Designing a minibinder against a RelE/ParE family toxin, one step at a time

The target is a type II toxin-antitoxin system toxin of the RelE/ParE family, from Gammaproteobacteria; the sequence used here may be one domain of it. In bacteria, such toxins are normally held in check by a partner antitoxin.

Target sequence: MASYELKWKPSASRELRHLPPPVIASLTTLIEGLKDNPHPSGAKKMTGMQDIWRVREGDYRVVYRISGTILTVEIIRVGHRREIYR

The site is strongly basic. Strand residues R54, R56 and R61 lie on one side, loop residues R81, R82 and R86 on another, and K44 and K45 add more positive charge. Among them is a greasier patch made by M46, M49, I52 and the ring of Y85, with T47 and G48 in the neighboring loop. No laboratory measurements lie behind what follows: structures and binding effects alike are computational predictions.

The binder is a 92-residue helical minibinder.

Starting binder: SRLRRKARRALRRFLKAAKKELRANPGDDDAIDQASFDLSQVRDSLIEALEEEFPDVSPGEIEAVVDRFADEVKNAIYALDDEQRRRLRAQQ

The two are predicted to dock like this:
Amino acid sequence: MASYELKWKPSASRELRHLPPPVIASLTTLIEGLKDNPHPSGAKKMTGMQDIWRVREGDYRVVYRISGTILTVEIIRVGHRREIYR
Amino acid sequence: SRLRRKARRALRRFLKAAKKELRANPGDDDAIDQASFDLSQVRDSLIEALEEEFPDVSPGEIEAVVDRFADEVKNAIYALDDEQRRRLRAQQ
């Protein structure tokens, strides 16, 4: 299976670094897994925008875009479920 | 003001539809996440439309007006979600 390259919006990198350390560890593991499987169990494709997906870990979310053409997963937002979709 | 009334009306319409969807899907992480995502899209679209309709109003004022009502909507959908989850836990 092809492996996806991870790209990060700079704001998403900053958002991750500001989370509690155990959450950083959990979300980092989840995000790294997207390179090999960008559609893990529990991932939701968001309606209203093309190729936007969300995965979750507890009360935290990762919003990302998948491009099958260039085999890229771009991390767009990372944060608490009440804050991430602003 | 006409700006304020238009912003309130659009966001109240969204809220009514969002609550209906959330009530049909109580405690559903996908439903609340989709509603919150949709609110962000509605906010951005509404700001864009109002900037075009009210060119004499500063972009900052338009954003402040829209965000006041958008914040109320966000609080309302999460209050409903919280209440629904409490009810589901009490049923266990």
């Amino acid at each position: 299976m092809a492996s996806y390259e991870l790209k990060w919006k700079p704001s998403a990198s900053r958002e991750l670094r500001h989370l509690p350390p155990p959450v950083i560890a959990s979300l980092t593991t989840l995000i790294e897994g997207l390179k090999d499987n960008p559609h893990p169990s529990g991932a939701k494709k968001m309606t209203g925008m093309q190729d936007i997906w969300r995965v979750r870990e507890g009360d935290y979310r990762v919003v990302y875009r998948i491009s099958g053409t260039i085999l890229t997963v771009e991390i767009i937002r990372v944060g608490h479920r009440r804050e991430i979709y602003r | 003001s006409r700006l304020r009334r238009k912003a309130r009306r659009a966001l109240r319409r969204f809220l009514k539809a969002a609550k209906k969807e959330l009530r049909a899907n109580p405690g559903d992480d996908d439903a609340i996440d989709q509603a919150s995502f949709d609110l962000s899209q509605v906010r951005d679209s509404l700001i864009e439309a109002l900037e075009e309709e009210f060119p004499d109003v500063s972009p900052g004022e338009i954003e402040a007006v829209v965000d006041r009502f958008a914040d109320e909507v966000k609080n309302a959908i999460y209050a409903l979600d919280d209440e629904q989850r409490r009810r589901l836990r009490a049923q266990q």

Its second and third helices face the toxin. In helix 2, D29, D30 and D33 form salt bridges with the strand arginines, Q34 hydrogen-bonds to T47, and F37 sits in the greasy patch. In helix 3, Y78 lies against R81 and R82, while D81 and D82 pair with those same arginines. This design is the first template, meaning the best design so far, against which each step is judged.

The first step is F37L, in the middle of helix 2. Given F37L, the model would expect binding that is greatly diminished, so the template stays as it is. The binder's F37 touches M46, M49, I52 and Y85 of the target, whereas L37 is not placed with any confidence. Leucine is also greasy, so the likely loss is the size and flatness of the aromatic ring.

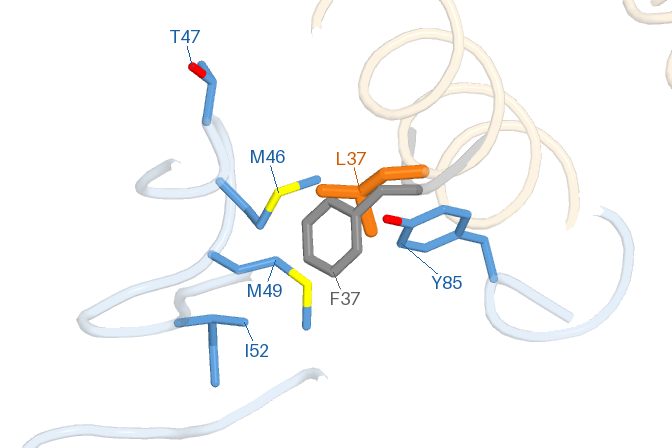
Close-up of F37L, with the old side chain in gray, the new one in orange and target residues M46, T47, M49, I52 and Y85 in blue. Only one of the repeated predictions is pictured each time, with dashes for its possible hydrogen bonds; only those that persist from model to model count as bonds in the text.

The next step moves to helix 1, with F14Q. After F14Q, the predicted affinity for the target is higher, and the mutation is carried forward. Neither F14 nor Q14 has a steady contact with the toxin. The only recorded gain is elsewhere, where the binder's D33 now also rests against R54. That is too little to explain the result, and the reason stays open.

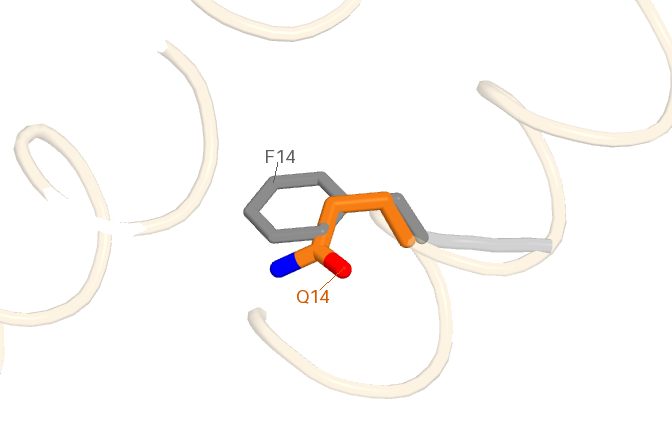
Close-up of F14Q, where no target residue is close enough to be drawn.

Position 37 comes up again with F37Y. Under F37Y, predicted affinity for the target goes down, and the template keeps F37. The new tyrosine still touches M46 and Y85 but no longer reaches M49 or I52. The ring survives, so the added polar hydroxyl is probably what suits this greasy patch poorly.

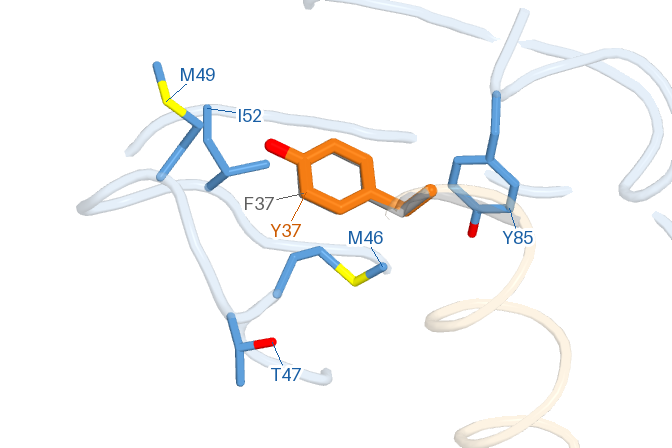
Close-up of F37Y, with target residues M46, T47, M49, I52 and Y85.

Two mutations come together in the next step: D38K in helix 2 and D82S in helix 3. Following D38K and D82S, the target is predicted to be bound far worse than by the template, and neither is kept. D38 only grazes T47, and K38 has no steady contact. D82 loses its salt bridge with R82 when it becomes serine. Elsewhere, D29 trades R61 for R81, Q34 leaves K44, D33 leaves R54, and N75 gains a hydrogen bond to R82. Both mutations make the binder less negative opposite a basic site, which may be the cause, but the pair can't be separated here.

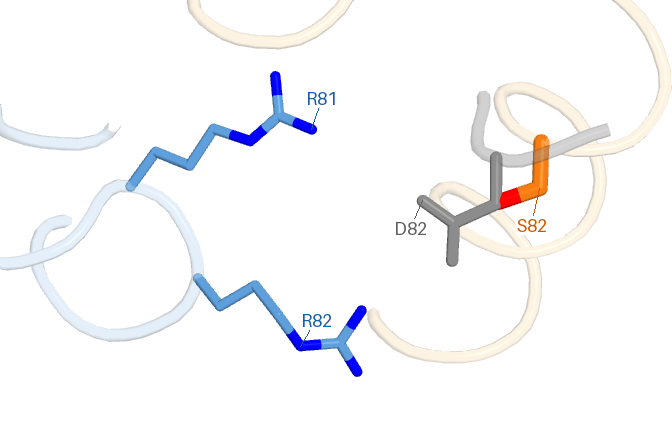
Close-up of D82S, with target residues R81 and R82.

The following step is Y78F, in helix 3. Given Y78F, the model would expect binding that is improved, and F78 joins the template. The tyrosine side chain had hydrogen-bonded to the backbone of R81; phenylalanine gives that up but still lies against R81 and R82. S40 also comes to rest against Y85. A plausible reading is that the ring matters more here than the hydroxyl.

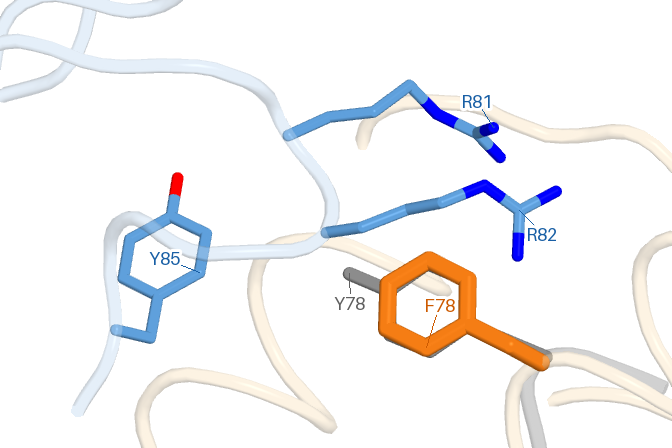
Close-up of Y78F, with target residues R81, R82 and Y85.

The same position then takes a histidine, F78H. After F78H, the predicted affinity for the target is lower, and F78 stays. H78 keeps its contact with R82 but loses the one with R81, although D30 picks up a salt bridge with R56. Histidine is smaller and more polar than phenylalanine, and probably covers the two arginines less well.

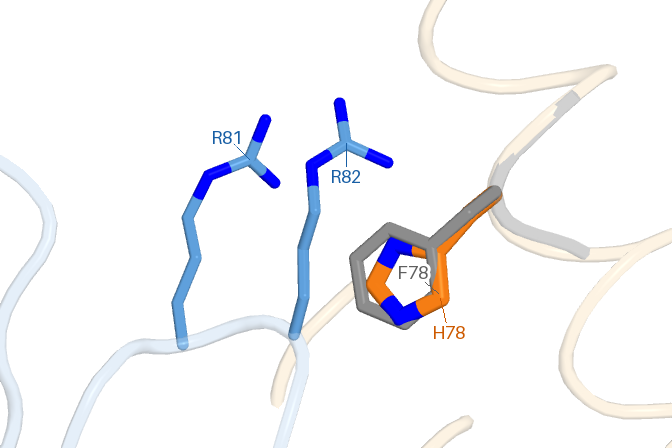
Close-up of F78H, with target residues R81 and R82.

Next, F78D is paired with S40T in helix 2. Under S40T and F78D, predicted affinity for the target holds roughly steady, and the template is unchanged. T40 still touches Y85 but loses the side chain's hydrogen bond to that residue's backbone. D78 gives up R81 and forms salt bridges with R82 and R86. Around it, K74 and N75 turn to R86, and D81 pairs with R82. New charge pairing may make up for the lost ring, though with two mutations at once this is only a suggestion.

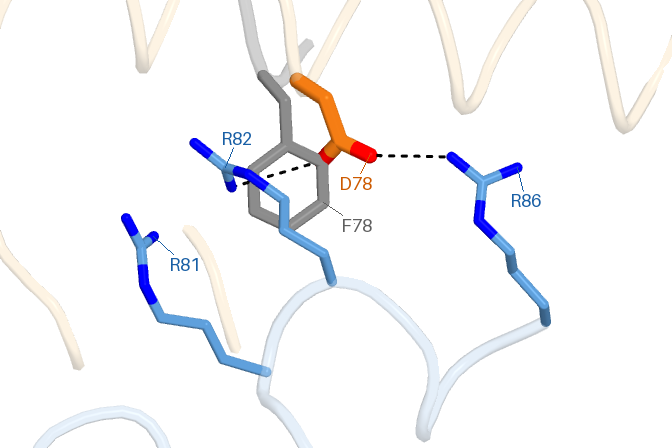
Close-up of F78D, with target residues R81, R82 and R86.

Q34N shortens a helix 2 side chain by one carbon while keeping its amide. Following Q34N, the target is predicted to be bound far worse than by the template, so Q34 is retained. Q34 lies against K44 and T47 and hydrogen-bonds to T47, both to its side chain and to its backbone. N34 loses all of this and merely brushes R54. D30 and D33 find new salt bridges with K44 and R56, but D29 loses R61 and F37 loses I52. The shorter side chain probably can't reach the T47 loop.

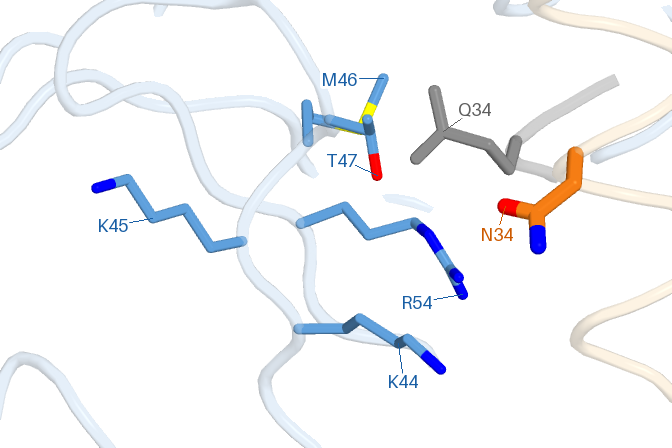
Close-up of Q34N, with target residues K44, K45, M46, T47 and R54.

D33E does the reverse, lengthening a side chain without changing its charge. Given D33E, the model would expect binding that is greatly diminished, and D33 stays. The aspartate forms salt bridges with R54 and R61 and also touches Y85; the glutamate is not confidently placed against any of them. Since the charge is the same, the extra length is the likely problem.

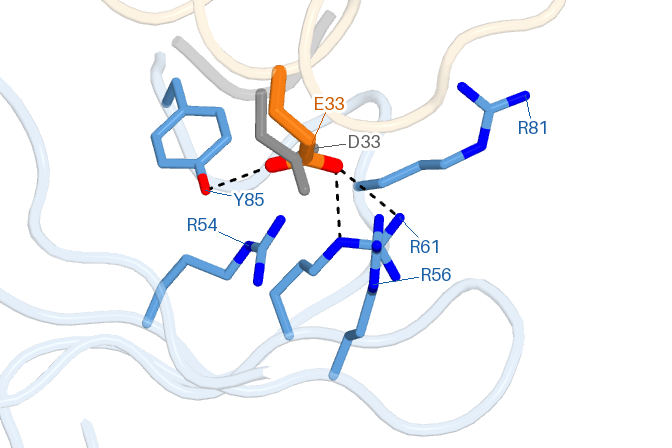
Close-up of D33E, with target residues R54, R56, R61, R81 and Y85.

Two mutations then arrive together, Q41L in helix 2 and K74F in helix 3. After Q41L and K74F, the predicted affinity for the target is higher, and both enter the template. L41 keeps the contact with M49 and adds G48. K74 had hydrogen-bonded to the backbone of R82 and paired with E83; F74 instead covers Y85 and R86. N75 gains a hydrogen bond to R86, while S40 loses its bond to the backbone of Y85. More nonpolar contact may well help, but the step doesn't show how much each mutation contributes.

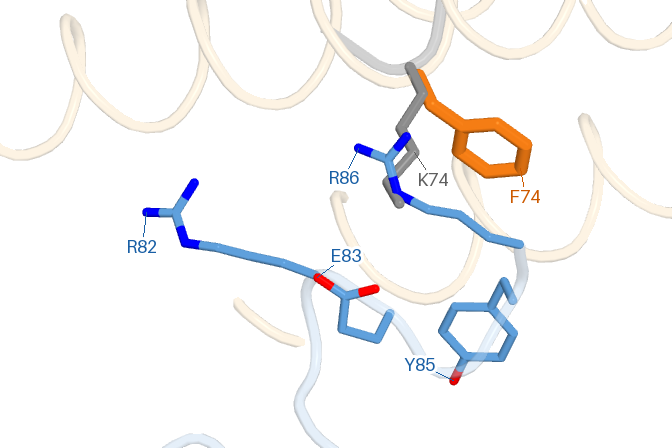
Close-up of K74F, with target residues R82, E83, Y85 and R86.

D38P puts a proline into helix 2. Under D38P, predicted affinity for the target goes down sharply, and D38 remains. D38 itself does little more than graze T47, so its own contact is a small loss. The changes spread further: D29 loses R61, Q34 loses K44 and S40 loses Y85, while D30 and D33 gain new partners. Proline disrupts helices, which probably disturbs the neighbors that do the binding.

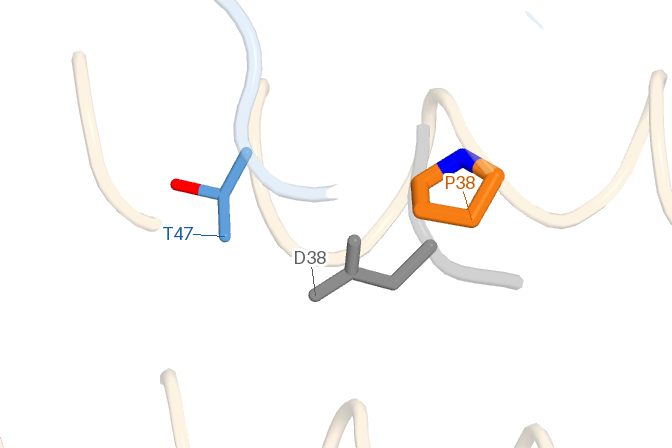
Close-up of D38P, with target residue T47.

R43Y lies further along the same helix. Following R43Y, the target is predicted to be bound worse than by the template, and R43 is kept. The arginine side chain hydrogen-bonds to the backbone of Y85, and Y43 has no steady contact. The contacts alone don't say whether the lost bond or the new bulky ring is to blame.

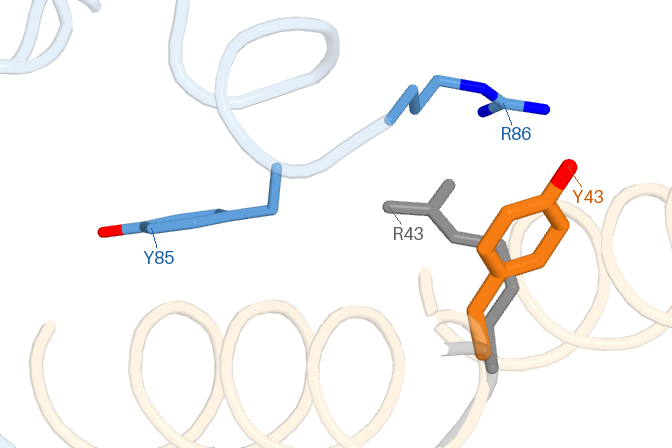
Close-up of R43Y, with target residues Y85 and R86.

D30Q swaps an acid for a neutral amide of similar character but greater length. Given D30Q, the model would expect binding that is greatly diminished, so D30 stays. Q30 still touches K44, but its salt bridge with R54 becomes a plain hydrogen bond. D29 also loses R61, and D33 loses its contacts with R54 and Y85. The missing negative charge, facing so many arginines, is the probable reason.

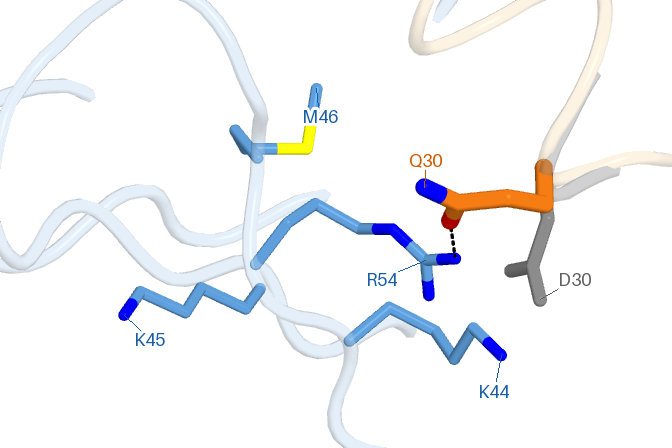
Close-up of D30Q, with target residues K44, K45, M46 and R54.

S36A and S40G trim two small helix 2 side chains at once. After S36A and S40G, the predicted affinity for the target is about the same, and the template stands. A36 still rests against Y85, while G40 hardly meets it, and D33 gains a hydrogen bond to Y85. The serine hydroxyls seem to add little here.

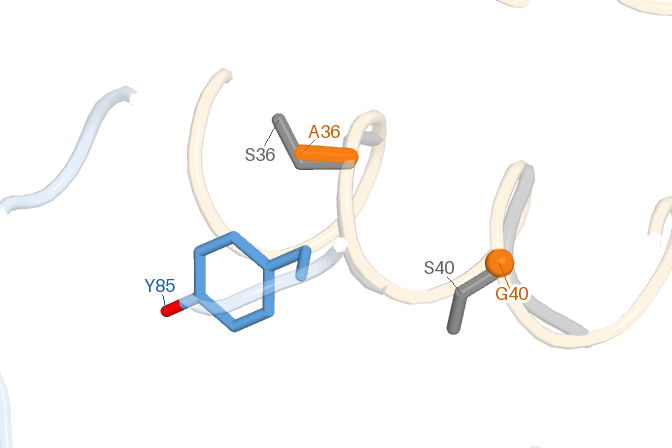
Close-up of S36A and S40G, with target residue Y85.

F74H revisits helix 3. Under F74H, predicted affinity for the target holds roughly steady, and F74 is kept. H74 loses Y85 but stays against R86, hydrogen-bonding to it and to the backbone of R82. F37 loses I52, S40 loses Y85, and N75 loses R86. Histidine's polar contacts may offset the greasy contact given up.

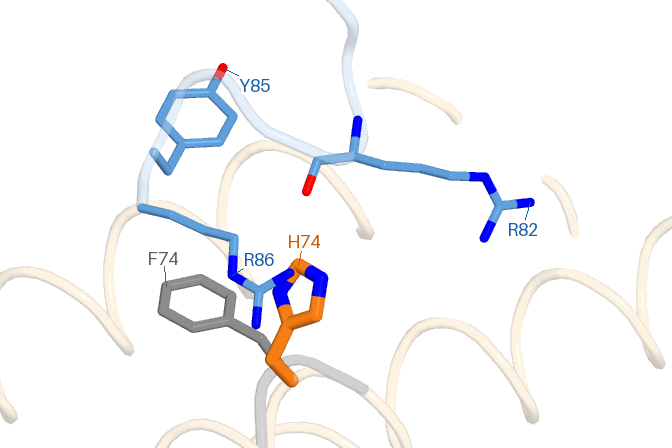
Close-up of F74H, with target residues R82, Y85 and R86.

R85K exchanges one positive side chain for another near the end of the helix 3 interface. Following R85K, the target is predicted to be bound about as well as by the template, which doesn't change. Both side chains sit close to R81, a target residue of like charge, so the unfavorable pairing remains. D29 loses its salt bridge with R61 in this model.

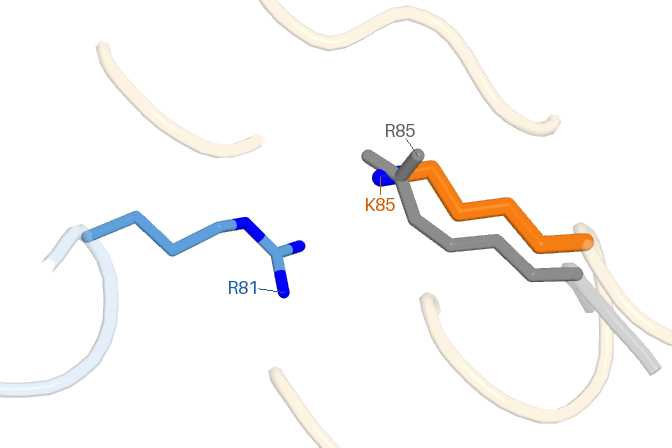
Close-up of R85K, with target residue R81.

Last comes R43G, back in helix 2. Given R43G, the model would expect binding that is essentially unaltered, and R43 stays. As with tyrosine, the hydrogen bond to the backbone of Y85 is gone, and S40 also leaves Y85. Losing that bond therefore seems tolerable, which suggests that the tyrosine itself caused trouble in R43Y.

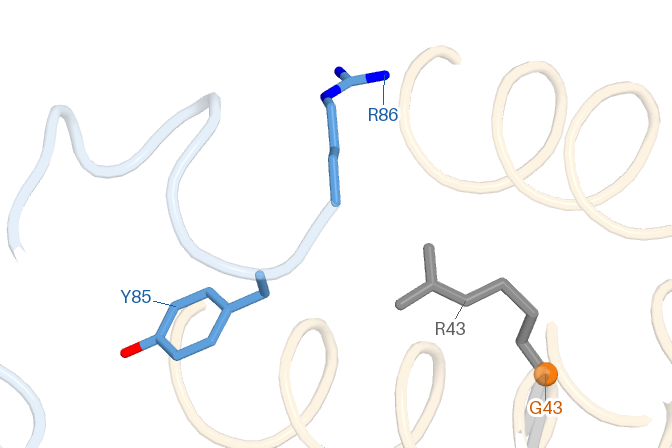
Close-up of R43G, with target residues Y85 and R86.

The overall best is thus the design that came out of the Q41L and K74F step. It carries four mutations, F14Q, Q41L, K74F and Y78F, and its predicted binding is far better than that of the starting binder.

Final binder: SRLRRKARRALRRQLKAAKKELRANPGDDDAIDQASFDLSLVRDSLIEALEEEFPDVSPGEIEAVVDRFADEVFNAIFALDDEQRRRLRAQQ

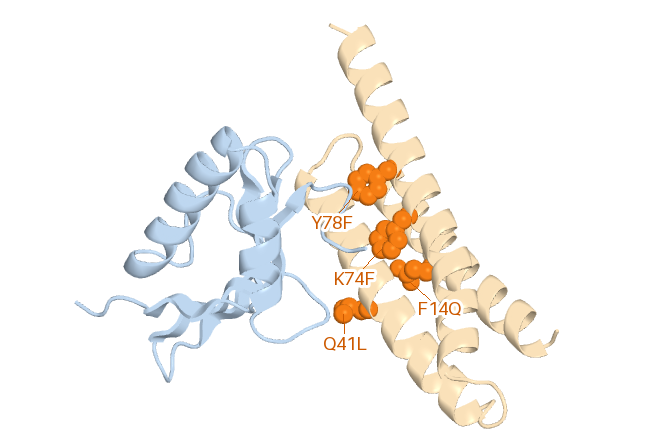
The whole final complex, with the target in pale blue, the binder in pale orange and the side chains that differ from the start as orange spheres.

What the predictions favor is a binder that meets this basic site with well-placed acids and fills its greasy patch with an aromatic ring. At position 30 the negative charge appears to matter, and at 33 an aspartate is favored over the longer glutamate. D29 and D81 face arginines too, but were never changed, so their value is inferred only from their contacts. D82 was changed only alongside D38K, which leaves its own weight uncertain.

Position 34 favors a glutamine long enough to reach T47. Position 37 favors phenylalanine: leucine lacks the ring, and tyrosine brings a hydroxyl into a greasy setting. Position 78 also favors phenylalanine over tyrosine or histidine, although aspartate, tried together with S40T, came out level. Leucine at 41 and phenylalanine at 74 came in as a pair, so their separate shares are unknown, and histidine at 74 does about as well.

Some positions look forgiving. Small changes at 36 and 40 made little difference in combination, and 43 accepts glycine but not tyrosine. Lysine at 85 is no better than arginine, as both put positive charge near R81. The predictions advise against proline in the middle of helix 2, and against giving up acids that face the arginines. The gain from F14Q, away from the interface, is a reminder that contacts don't account for everything.